# Redesigning a helical minibinder against the RimI-like S18 acetylase from Planococcus

The target is the ribosomal protein S18 acetylase RimI-like enzyme from Planococcus.

Target sequence: MEDATGRMSREEAVQLLAYATSVEHAANEYDEYAASETMELYGFADRERVVGCIGAAFIQPSELKIRHIAVLPSARGKGYGKKMVEAIQEKLHPHSIIAETDREAVGFYRSIGFNVTSLGEKYPGVERFYCQLVK

Starting binder, a minibinder of 94 residues: SEEDYSEEEKEIIRYYDKIAEKLFYEVLRIKKRLKRDEIEGVEEEIEELKQKIAFIKSKNLNSLVLKQLALRFKSLKEEYKKKSEELEEIKKSQ

A model of the two together, with the target as the first chain:
Amino acid sequence: MEDATGRMSREEAVQLLAYATSVEHAANEYDEYAASETMELYGFADRERVVGCIGAAFIQPSELKIRHIAVLPSARGKGYGKKMVEAIQEKLHPHSIIAETDREAVGFYRSIGFNVTSLGEKYPGVERFYCQLVK
Amino acid sequence: SEEDYSEEEKEIIRYYDKIAEKLFYEVLRIKKRLKRDEIEGVEEEIEELKQKIAFIKSKNLNSLVLKQLALRFKSLKEEYKKKSEELEEIKKSQ
């Protein structure tokens, strides 16, 4: 797992981020990772091919927030999302990890052991979920 | 356990937790500088952090913040060592 703002090209990292956010926002999100002292973006590779990314922030010393997580469409269904979360745990040793997500992604967090709480509708028709994993 | 601490002991823990939190973010700032190959002054900053962390550890407080600070500081020392060795190797090859 490699620091995407230091070793991966900007263009490659932005393309990965677009899968986690949008083509429209990915460049700004990359620049935010590169500038922030509390945020890090990692690329995840299998046999020298990048297959996904994970972006995280320390919201306090003991707590890490997953801001972005994505696996390339061609690499999905092989457990890389779980492996990226496990790699963050091994590298950073957080006491807890949180994420806020939507109905499409909440099943992923639940499947890897996160406790899930509905936040209700943040926007009409858009339910959000608070996900937390405690060590 | 934390349930057995007096209000005064809890106040002391909060006081040192605030200091440890500031040091934690200082460690993160230095780590970001190393990623940008900005190594000037980092050795001195690490030595100062070492002294401050040792002082807080001497208080024998049960603190998650202090544990996280220690982990990040260990990581910073490892990164500095690797970066310093890279720079020495480059100089030898020139």

Everything reported here, structures and outcomes alike, was computed from predicted models and judged at the binding interface; nothing was measured.

## Tyr25Phe, Arg72Lys and Lys92Glu

The first candidate changed Tyr25 on the binder's helix 1 and Arg72 and Lys92 on its helix 3, and predicted affinity was lower than for the starting design, which stayed the parent. Tyr25 had packed against target Thr38 and Pro61; Phe25 sat against target Phe58 and Gln60 instead. Arg72 had hydrogen-bonded to the backbone of target Lys91 and Leu92, and Lys72 kept only the Leu92 bond. Residue 92 had no steady contact in either form. Elsewhere, binder Gln68 lost its hydrogen bond to the backbone of target His93. The lost polar contacts may account for the drop, but the three substitutions cannot be separated.

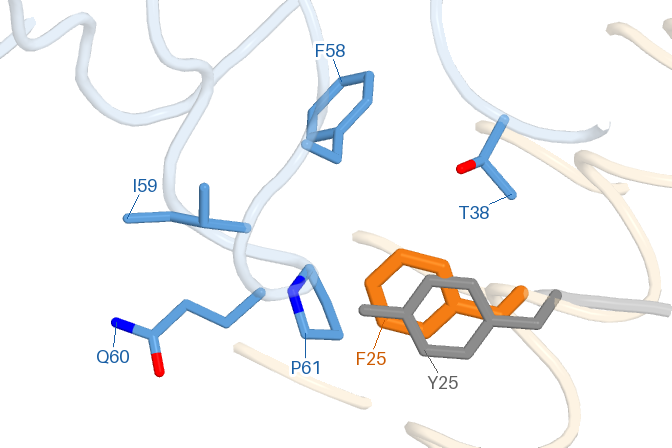
Tyr25Phe near target Thr38, Phe58, Ile59, Gln60 and Pro61, with the old side chain in gray, the new one in orange and the target in blue. Each close-up shows one of several predicted models, with close polar atoms joined by dashes; the text goes by what most predictions agree on, which may be fewer bonds.

## Phe24Val, Lys35His and Gln68Asn

This candidate combined Phe24Val and Lys35His on helix 1 with Gln68Asn on helix 3, and the model predicted a large loss. The parent was unchanged. In it, Phe24 packed on target Phe58 and Pro61, Lys35 formed salt bridges with target Asp3 and Glu40, and Gln68 touched target Pro61 and Ser62 while hydrogen-bonding to the backbone of His93. The altered binder had no reliable predicted placement, so its new contacts cannot be read. Valine is smaller than phenylalanine and has no ring, which probably left the Phe58 and Pro61 surface less well covered, though the other two substitutions may matter as much.

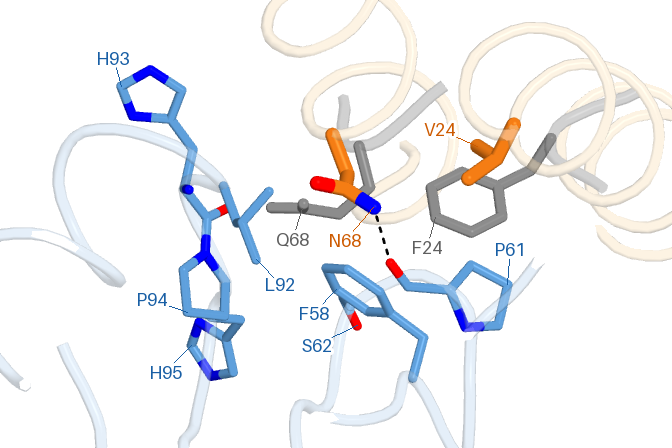
Gln68Asn and Phe24Val, shown with target Phe58, Pro61, Ser62, Leu92, His93, Pro94 and His95.

## Glu21Asp, Tyr25His and Leu71Val

With Glu21Asp and Tyr25His on helix 1 and Leu71Val on helix 3, the binder was much less likely to bind, by the model, and the parent stood. Glu21 had packed on target Pro61, Tyr25 on target Thr38 and Pro61, and Leu71 on target His93. All three substitutions shrink the side chain, so reduced packing is a plausible reason. The model did not settle on a pose, however, and the share owed to each change is unknown.

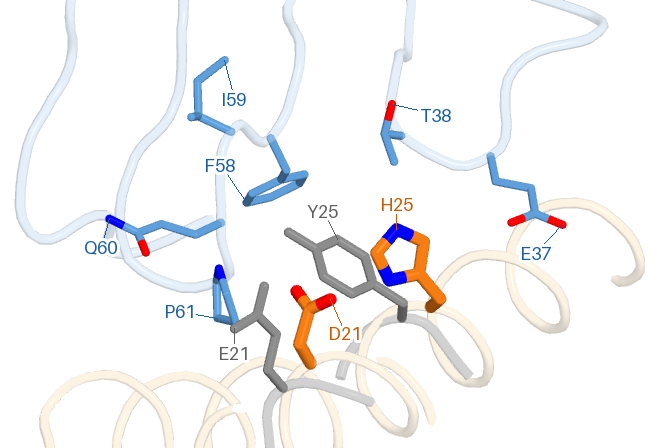
Tyr25His and Glu21Asp beside target Glu37, Thr38, Phe58, Ile59, Gln60 and Pro61.

## Tyr15Lys, Gln68Leu and Ser75Phe

Tyr15Lys on helix 1, together with Gln68Leu and Ser75Phe on helix 3, brought a predicted gain. All three were carried forward in a new parent. Residue 15 had no steady target contact before or after. Leu68 gave up the hydrogen bond to the His93 backbone but packed on target Pro61, Ser62 and His95. Ser75 had touched nothing steadily, whereas Phe75 packed on target His93, a contact that binder Leu71 largely gave up. Tyr25 also gained hydrogen bonds to the backbone of target Phe58 and Gln60, and Arg29 a salt bridge with target Glu37. Added nonpolar and aromatic surface on helix 3 probably helped, but no single substitution can claim the gain.

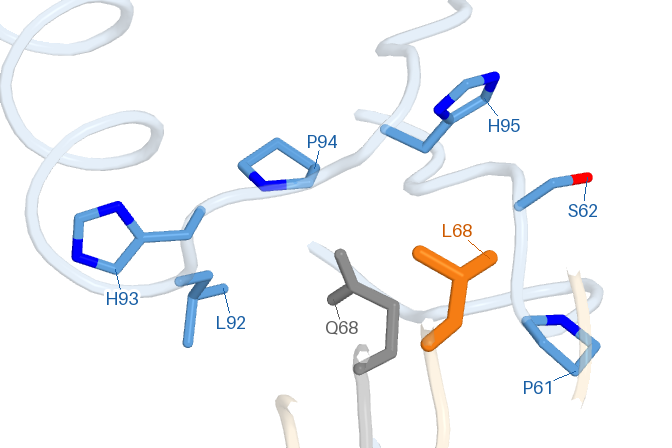
Gln68Leu with target Pro61, Ser62, Leu92, His93, Pro94 and His95.

## Glu21Asp, Arg29Lys and Phe75Leu

A candidate carrying Glu21Asp and Arg29Lys on helix 1 and Phe75Leu on helix 3 was predicted to impair binding severely, so the parent was kept. There, Glu21 lay against target Pro61, Arg29 both packed on and paired its charge with target Glu37, and Phe75 packed on target His93. Lysine keeps the positive charge at 29, so charge alone does not explain the result; leucine's lack of an aromatic ring at 75 is one possible factor. The new pose was too uncertain to say more.

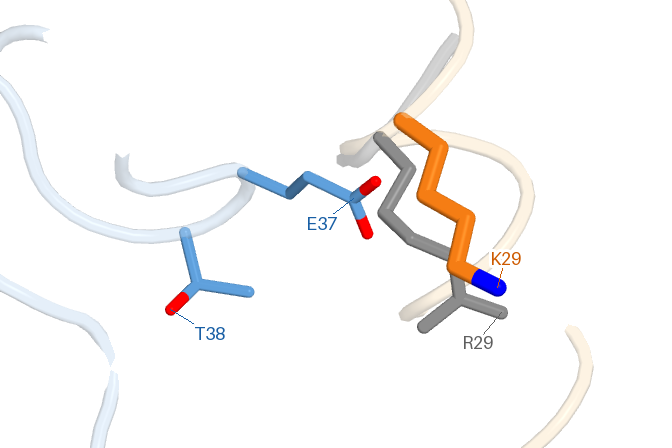
Arg29Lys, with target Glu37 and Thr38 drawn.

## Glu21Asp, Phe24Met and Arg72Gln

Glu21Asp and Phe24Met on helix 1 and Arg72Gln on helix 3 were tried together; predicted affinity was far lower, and the parent remained. Phe24 had covered target Phe58 and Pro61, Glu21 had also touched Pro61, and Arg72 had hydrogen-bonded to the backbone of target Leu92 and His93. Methionine is nonpolar but not aromatic, so it may be a weaker partner for Phe58. No dependable pose emerged to test that, and the effects of the three changes remain mixed.

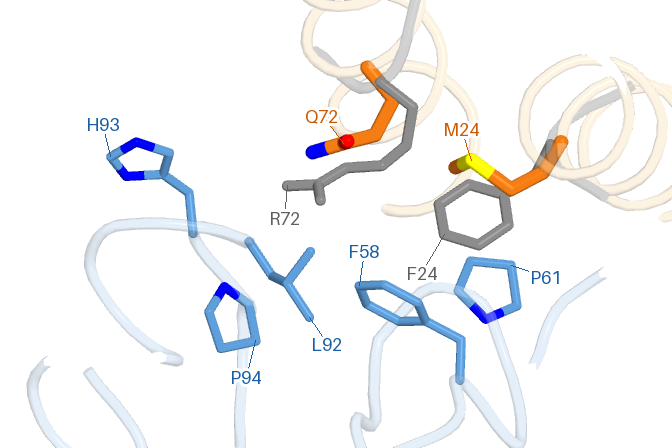
Arg72Gln and Phe24Met laid onto the parent's pose, with target Phe58, Pro61, Leu92, His93 and Pro94.

## Phe24Leu, Leu28Tyr and Lys31Arg

This candidate placed three substitutions on helix 1, Phe24Leu, Leu28Tyr and Lys31Arg, and a large predicted loss followed. None was kept. Phe24 and Leu28 both packed on target Phe58 in the parent, with Phe24 also reaching Pro61 and Leu28 reaching Thr38; Lys31 made only marginal contact with target Leu92. Tyrosine is bulkier than leucine and may not have fitted at 28, but the model offered no trustworthy placement to confirm a clash.

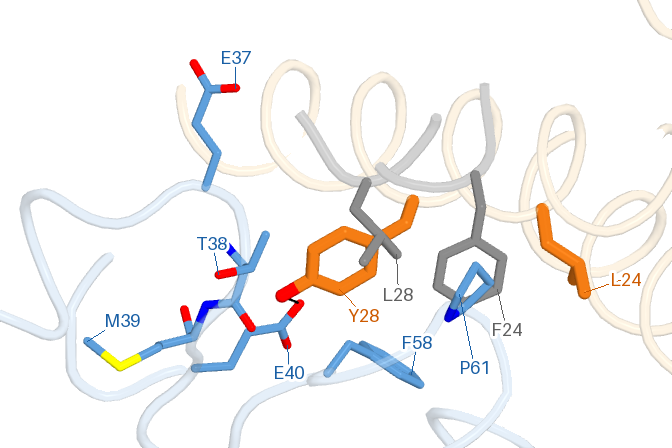
Leu28Tyr and Phe24Leu near target Glu37, Thr38, Met39, Glu40, Phe58 and Pro61.

## Glu21Asp, Lys31Leu and Leu64Val

Here Glu21Asp and Lys31Leu on helix 1 joined Leu64Val on helix 3. The binder was far less likely to bind, by the model, leaving the parent in place. Glu21 had packed on target Pro61 and Leu64 on target His95, while Lys31 had only grazed target Leu92. Both Asp21 and Val64 are shorter than the residues they replaced, which could weaken those two contacts. With the binding pose unresolved, this stays an inference about the group.

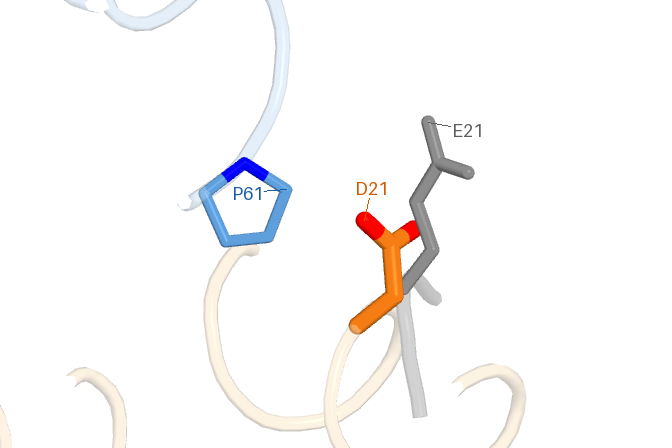
Glu21Asp beside target Pro61.

## Arg72Ser and Phe75Tyr

Two helix 3 substitutions, Arg72Ser and Phe75Tyr, were predicted to impair binding strongly, and the parent was retained. Arg72 had hydrogen-bonded to the backbone of target Leu92 and His93, and Phe75 had packed on target His93. Serine is much shorter than arginine and may not have reached that backbone. Tyrosine preserves the aromatic ring, which makes it the less obvious suspect, but the pair was not separated here and the new contacts were not clear.

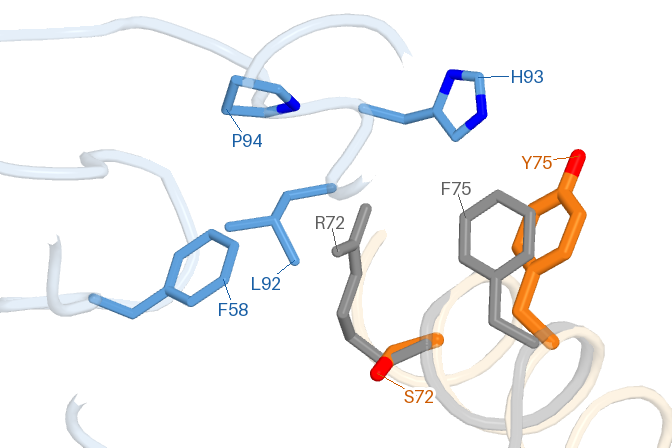
Phe75Tyr and Arg72Ser laid onto the parent's pose, with target Phe58, Leu92, His93 and Pro94.

## Glu21Asp, Arg29Gln and Leu71Asp

Glu21Asp and Arg29Gln on helix 1, with Leu71Asp on helix 3, gave a large predicted loss; the parent did not change. Arg29 had packed on target Glu37 and formed a salt bridge with it, Glu21 had packed on target Pro61, and Leu71 had only a slight contact with target His93. Glutamine is uncharged, so the salt bridge to Glu37 could not be kept, a likely part of the cost. The model left the altered interface undefined.

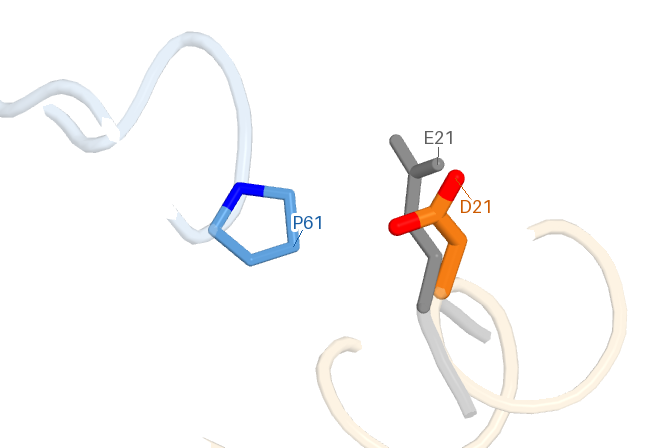
Glu21Asp laid onto the parent's pose, with target Pro61.

## Lys35Arg and Phe75Gln

Predicted affinity fell sharply with Lys35Arg on helix 1 and Phe75Gln on helix 3, and neither was adopted. This time the contacts could be read. Lys35 had formed salt bridges with target Asp3 and Glu40 and a hydrogen bond to target Tyr42; Arg35 kept the one to Glu40, and its own backbone hydrogen-bonded to target Arg7. Binder Asp37 gained a salt bridge with Arg7, and binder Arg72 packed on target His93. Gln75 replaced aromatic packing on His93 with a hydrogen bond to it. New polar contacts evidently did not compensate in the prediction, perhaps because the aromatic surface at 75 was gone.

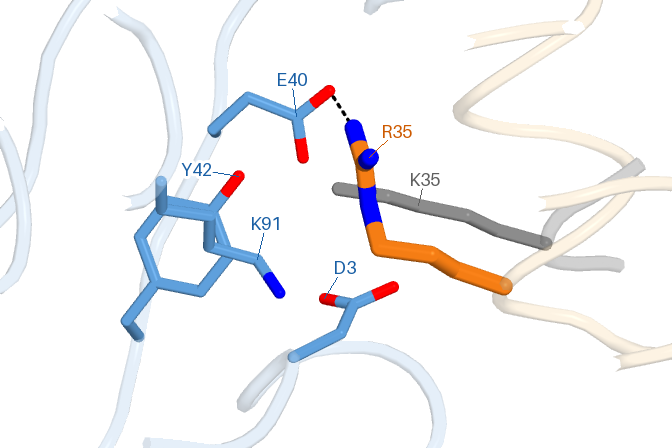
Lys35Arg with target Asp3, Glu40, Tyr42 and Lys91.

## Arg36Gln, Leu64Thr and Phe75Thr

Arg36Gln on helix 1 was combined with Leu64Thr and Phe75Thr on helix 3, and the model predicted a large loss. The parent carried on unchanged. Its Leu64 packed on target His95 and its Phe75 on target His93, whereas Arg36 had little contact with target Ser36. Threonine is smaller and more polar than either leucine or phenylalanine, so weaker packing against the two histidines is a reasonable inference. No firm pose was available to check it.

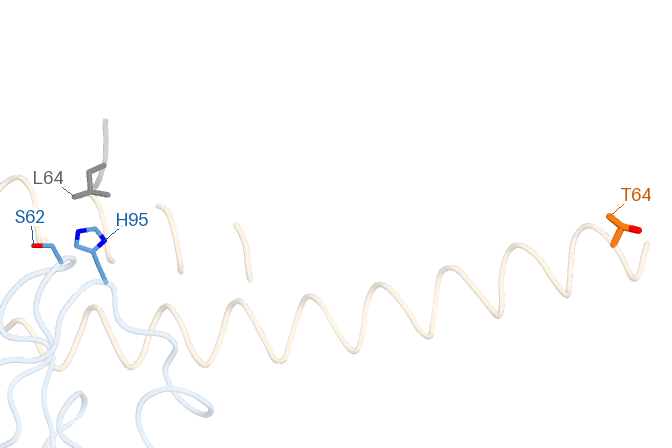
Leu64Thr laid onto the parent's pose, with target Ser62 and His95.

## Ala70Ser and Arg72Gln

Ala70Ser and Arg72Gln, both on helix 3, were predicted to improve binding, and both passed into the new parent. Residue 70 had no steady target contact in either form. Gln72 made the same hydrogen bonds as Arg72, to the backbone of target Leu92 and His93. An uncharged polar side chain therefore appears sufficient at 72, but the unchanged contacts do not explain the gain. Arg72Gln had also appeared in the losing candidate with Glu21Asp and Phe24Met, which shifts suspicion for that loss toward its companions.

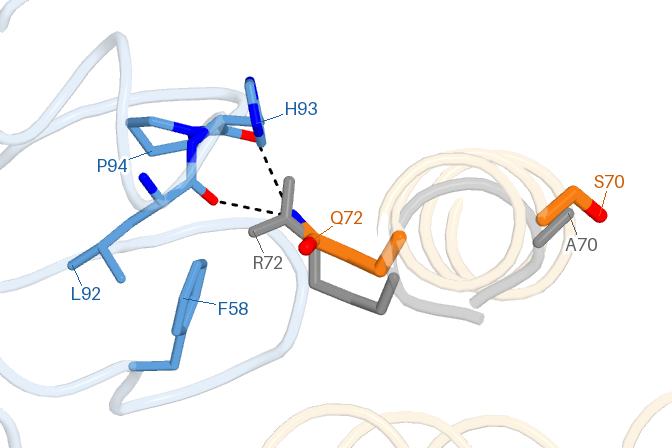
Arg72Gln and Ala70Ser near target Phe58, Leu92, His93 and Pro94.

## Phe24His, Leu68His and Phe75Glu

Phe24His on helix 1, with Leu68His and Phe75Glu on helix 3, made binding far less likely, by the model, so the parent held. Phe24 had packed on target Phe58 and Pro61, Leu68 on target Pro61, Ser62 and His95, and Phe75 on target His93. Each substitution put a more polar side chain where a nonpolar one had packed, a probable cause of the loss. The three cannot be told apart, and the resulting pose was not reliable.

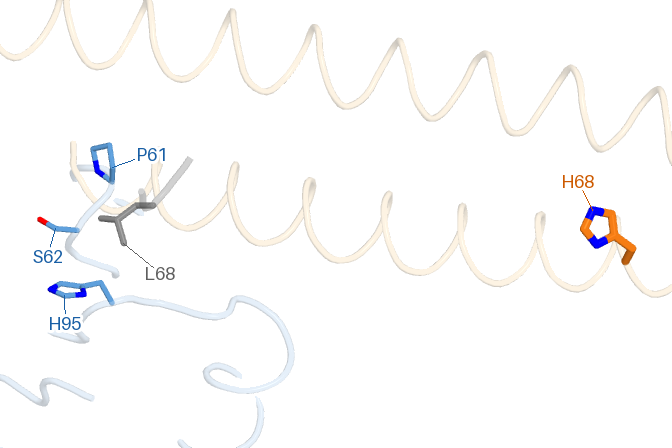
Leu68His laid onto the parent's pose, with target Pro61, Ser62 and His95.

## Tyr25Phe, Lys67Glu and Phe75Tyr

Tyr25Phe on helix 1, with Lys67Glu and Phe75Tyr on helix 3, produced a predicted gain, and all three entered the new parent. Tyr25 had hydrogen-bonded to the backbone of target Phe58 and Gln60 and packed on Phe58; Phe25 gave up those bonds and packed on both residues. Tyr75 still packed on target His93, as Phe75 had. Residue 67 made no steady contact before or after. Both contacting positions stayed aromatic, which may be why the hydrogen bonds could be spared, but the contacts do not show where the gain came from.

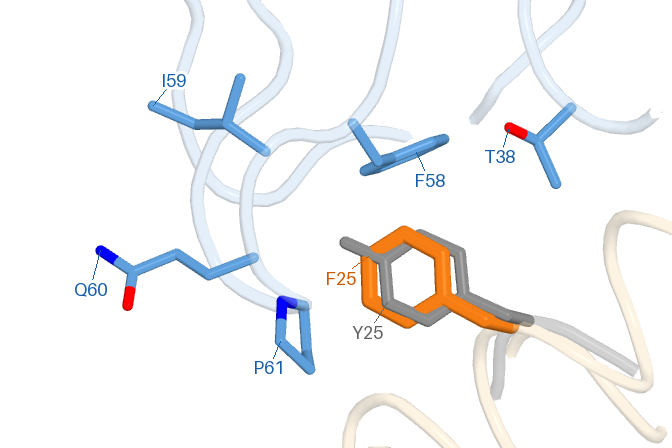
Tyr25Phe with target Thr38, Phe58, Ile59, Gln60 and Pro61.

## Leu68Glu, Leu71Glu and Tyr75Gly

Three helix 3 substitutions, Leu68Glu, Leu71Glu and Tyr75Gly, led to a large predicted loss, and the parent was kept. Glu68 still packed on target Pro61 and His95 but lost Ser62. Glu71 packed on target His93, where Leu71 had barely reached, while Gly75 lost its contact with that histidine. Binder Lys35 also lost its hydrogen bond to target Tyr42, and Gln72 its bond to the His93 backbone. Glycine has no side chain to replace the tyrosine ring, a likely contributor alongside the two added negative charges.

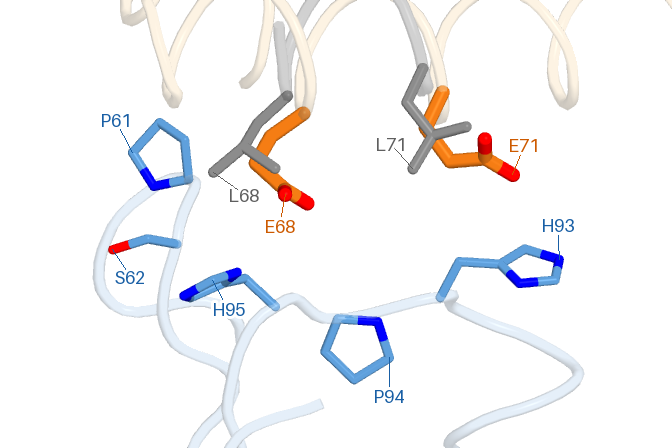
Leu68Glu and Leu71Glu, with target Pro61, Ser62, His93, Pro94 and His95.

## Leu68Glu, Gln72Lys and Tyr75Gly

Leu68Glu and Tyr75Gly were tried again, now with Gln72Lys, also on helix 3, and predicted affinity was again far lower. The parent stayed. Glu68 kept only target Pro61, losing Ser62 and His95. Lys72 packed on target Phe58 and hydrogen-bonded to the Leu92 backbone, but no longer to that of His93. Gly75 made no steady contact, although binder Leu64 picked up target Ser62. A charged side chain at 68 and no side chain at 75 probably both cost packing, but their effects were never separated.

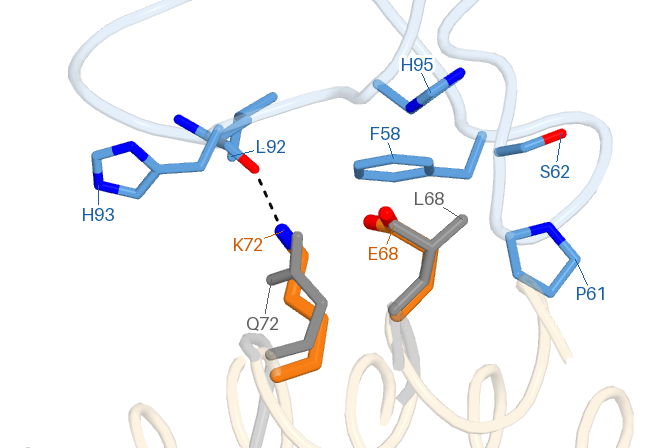
Leu68Glu and Gln72Lys beside target Phe58, Pro61, Ser62, Leu92, His93 and His95.

## Lys32Leu, Leu71Ser and Tyr75Leu

Lys32Leu on helix 1, with Leu71Ser and Tyr75Leu on helix 3, was predicted to impair binding greatly, and nothing was carried forward. Lys32 had hydrogen-bonded to the backbone of target Tyr33, Ser36 and Met39 and packed on Ser36 and Glu37. Leucine's side chain cannot form hydrogen bonds, so that network would be lost, a strong candidate for the cause. Tyr75 had also packed on target His93, while Leu71 had barely touched it. The new pose was not settled.

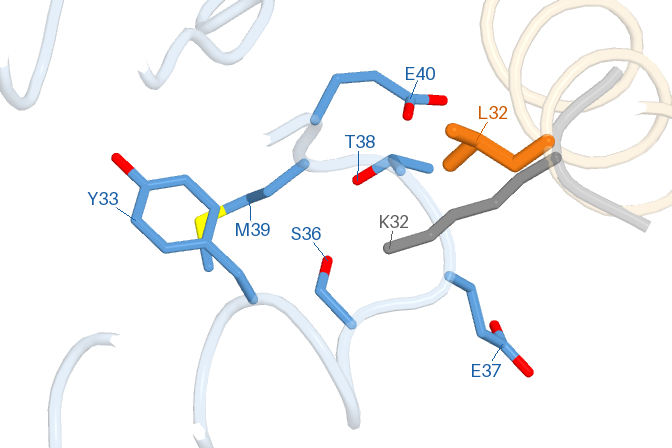
Lys32Leu laid onto the parent's pose, with target Tyr33, Ser36, Glu37, Thr38, Met39 and Glu40.

## Leu28Ala and Arg29Pro

Leu28Ala and Arg29Pro, neighbors on helix 1, gave a plain predicted loss, and the parent was retained. Ala28 still packed on target Thr38 but lost Phe58, as might be expected of a smaller side chain. Pro29 packed on target Glu37 and Thr38. Elsewhere, binder Phe25 gained target Pro61, while Leu64 lost target His95. The two substitutions were not tested apart.

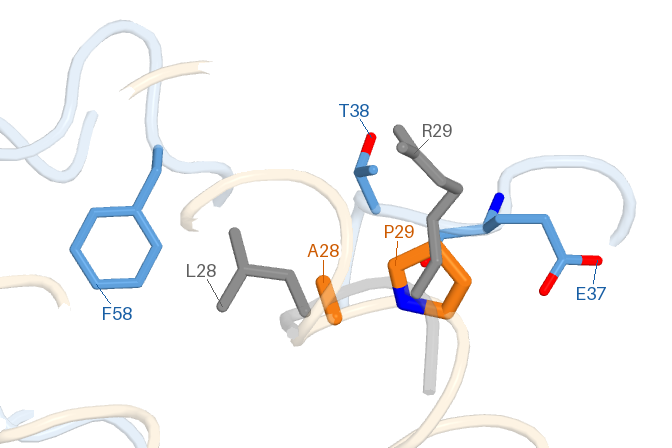
Leu28Ala and Arg29Pro with target Glu37, Thr38 and Phe58.

## The resulting design

The best design is the parent that came out of Tyr25Phe, Lys67Glu and Phe75Tyr. It differs from the starting binder by Tyr15Lys, Tyr25Phe, Lys67Glu, Gln68Leu, Ala70Ser, Arg72Gln and Ser75Tyr, and its predicted affinity is far higher.

Best design: SEEDYSEEEKEIIRKYDKIAEKLFFEVLRIKKRLKRDEIEGVEEEIEELKQKIAFIKSKNLNSLVLELLSLQFKYLKEEYKKKSEELEEIKKSQ

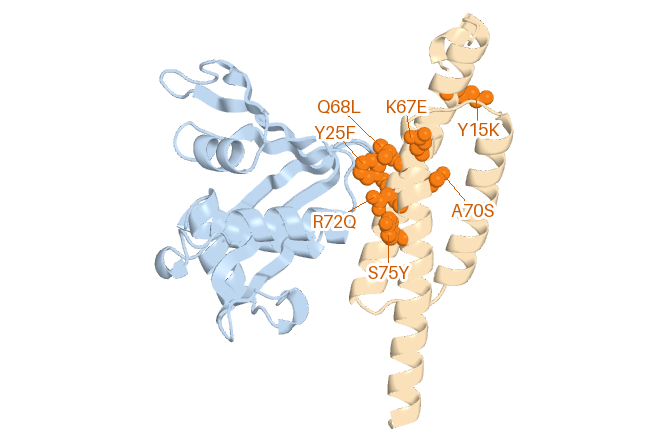
The whole final complex, target in pale blue and binder in pale orange, with the side chains that differ from the start as orange spheres.

## What this target wants from a binder

The predictions favor two helices with different roles. On helix 1, Phe24, Phe25 and Leu28 cover target Phe58 with nonpolar side chains, reaching Gln60, Pro61 and Thr38 around it. Every replacement of Phe24 (valine, methionine, leucine, histidine) came with a large predicted loss, though always in company. At 28, both a larger tyrosine and a smaller alanine sat in losing candidates. Position 25 is best kept aromatic: phenylalanine appeared in both a losing and a winning set, so its own effect is unclear.

The same helix needs positive charge farther along. Lys32 reaches the backbone around target Ser36, Lys35 pairs with target Glu40, and Arg29 lies against target Glu37. Substitutions at all three accompanied losses, even those that kept the charge at 29 and 35.

On helix 3, the predictions favor leucine at 64 and 68, against target His95 and Pro61, and an aromatic residue at 75, against target His93. Phenylalanine and tyrosine both appeared at 75 in winning sets; leucine, threonine, glutamine, glutamate and glycine appeared only in losing ones. At 72, glutamine keeps the hydrogen bonds to the target backbone without needing a charge.

What to avoid, then, is polar or charged side chains at 24, 68 and 75, trimming at 64, and loss of the lysine at 32. Glu21Asp is also best left alone: it appeared only in candidates with large predicted losses, but never by itself, so its blame is unproven.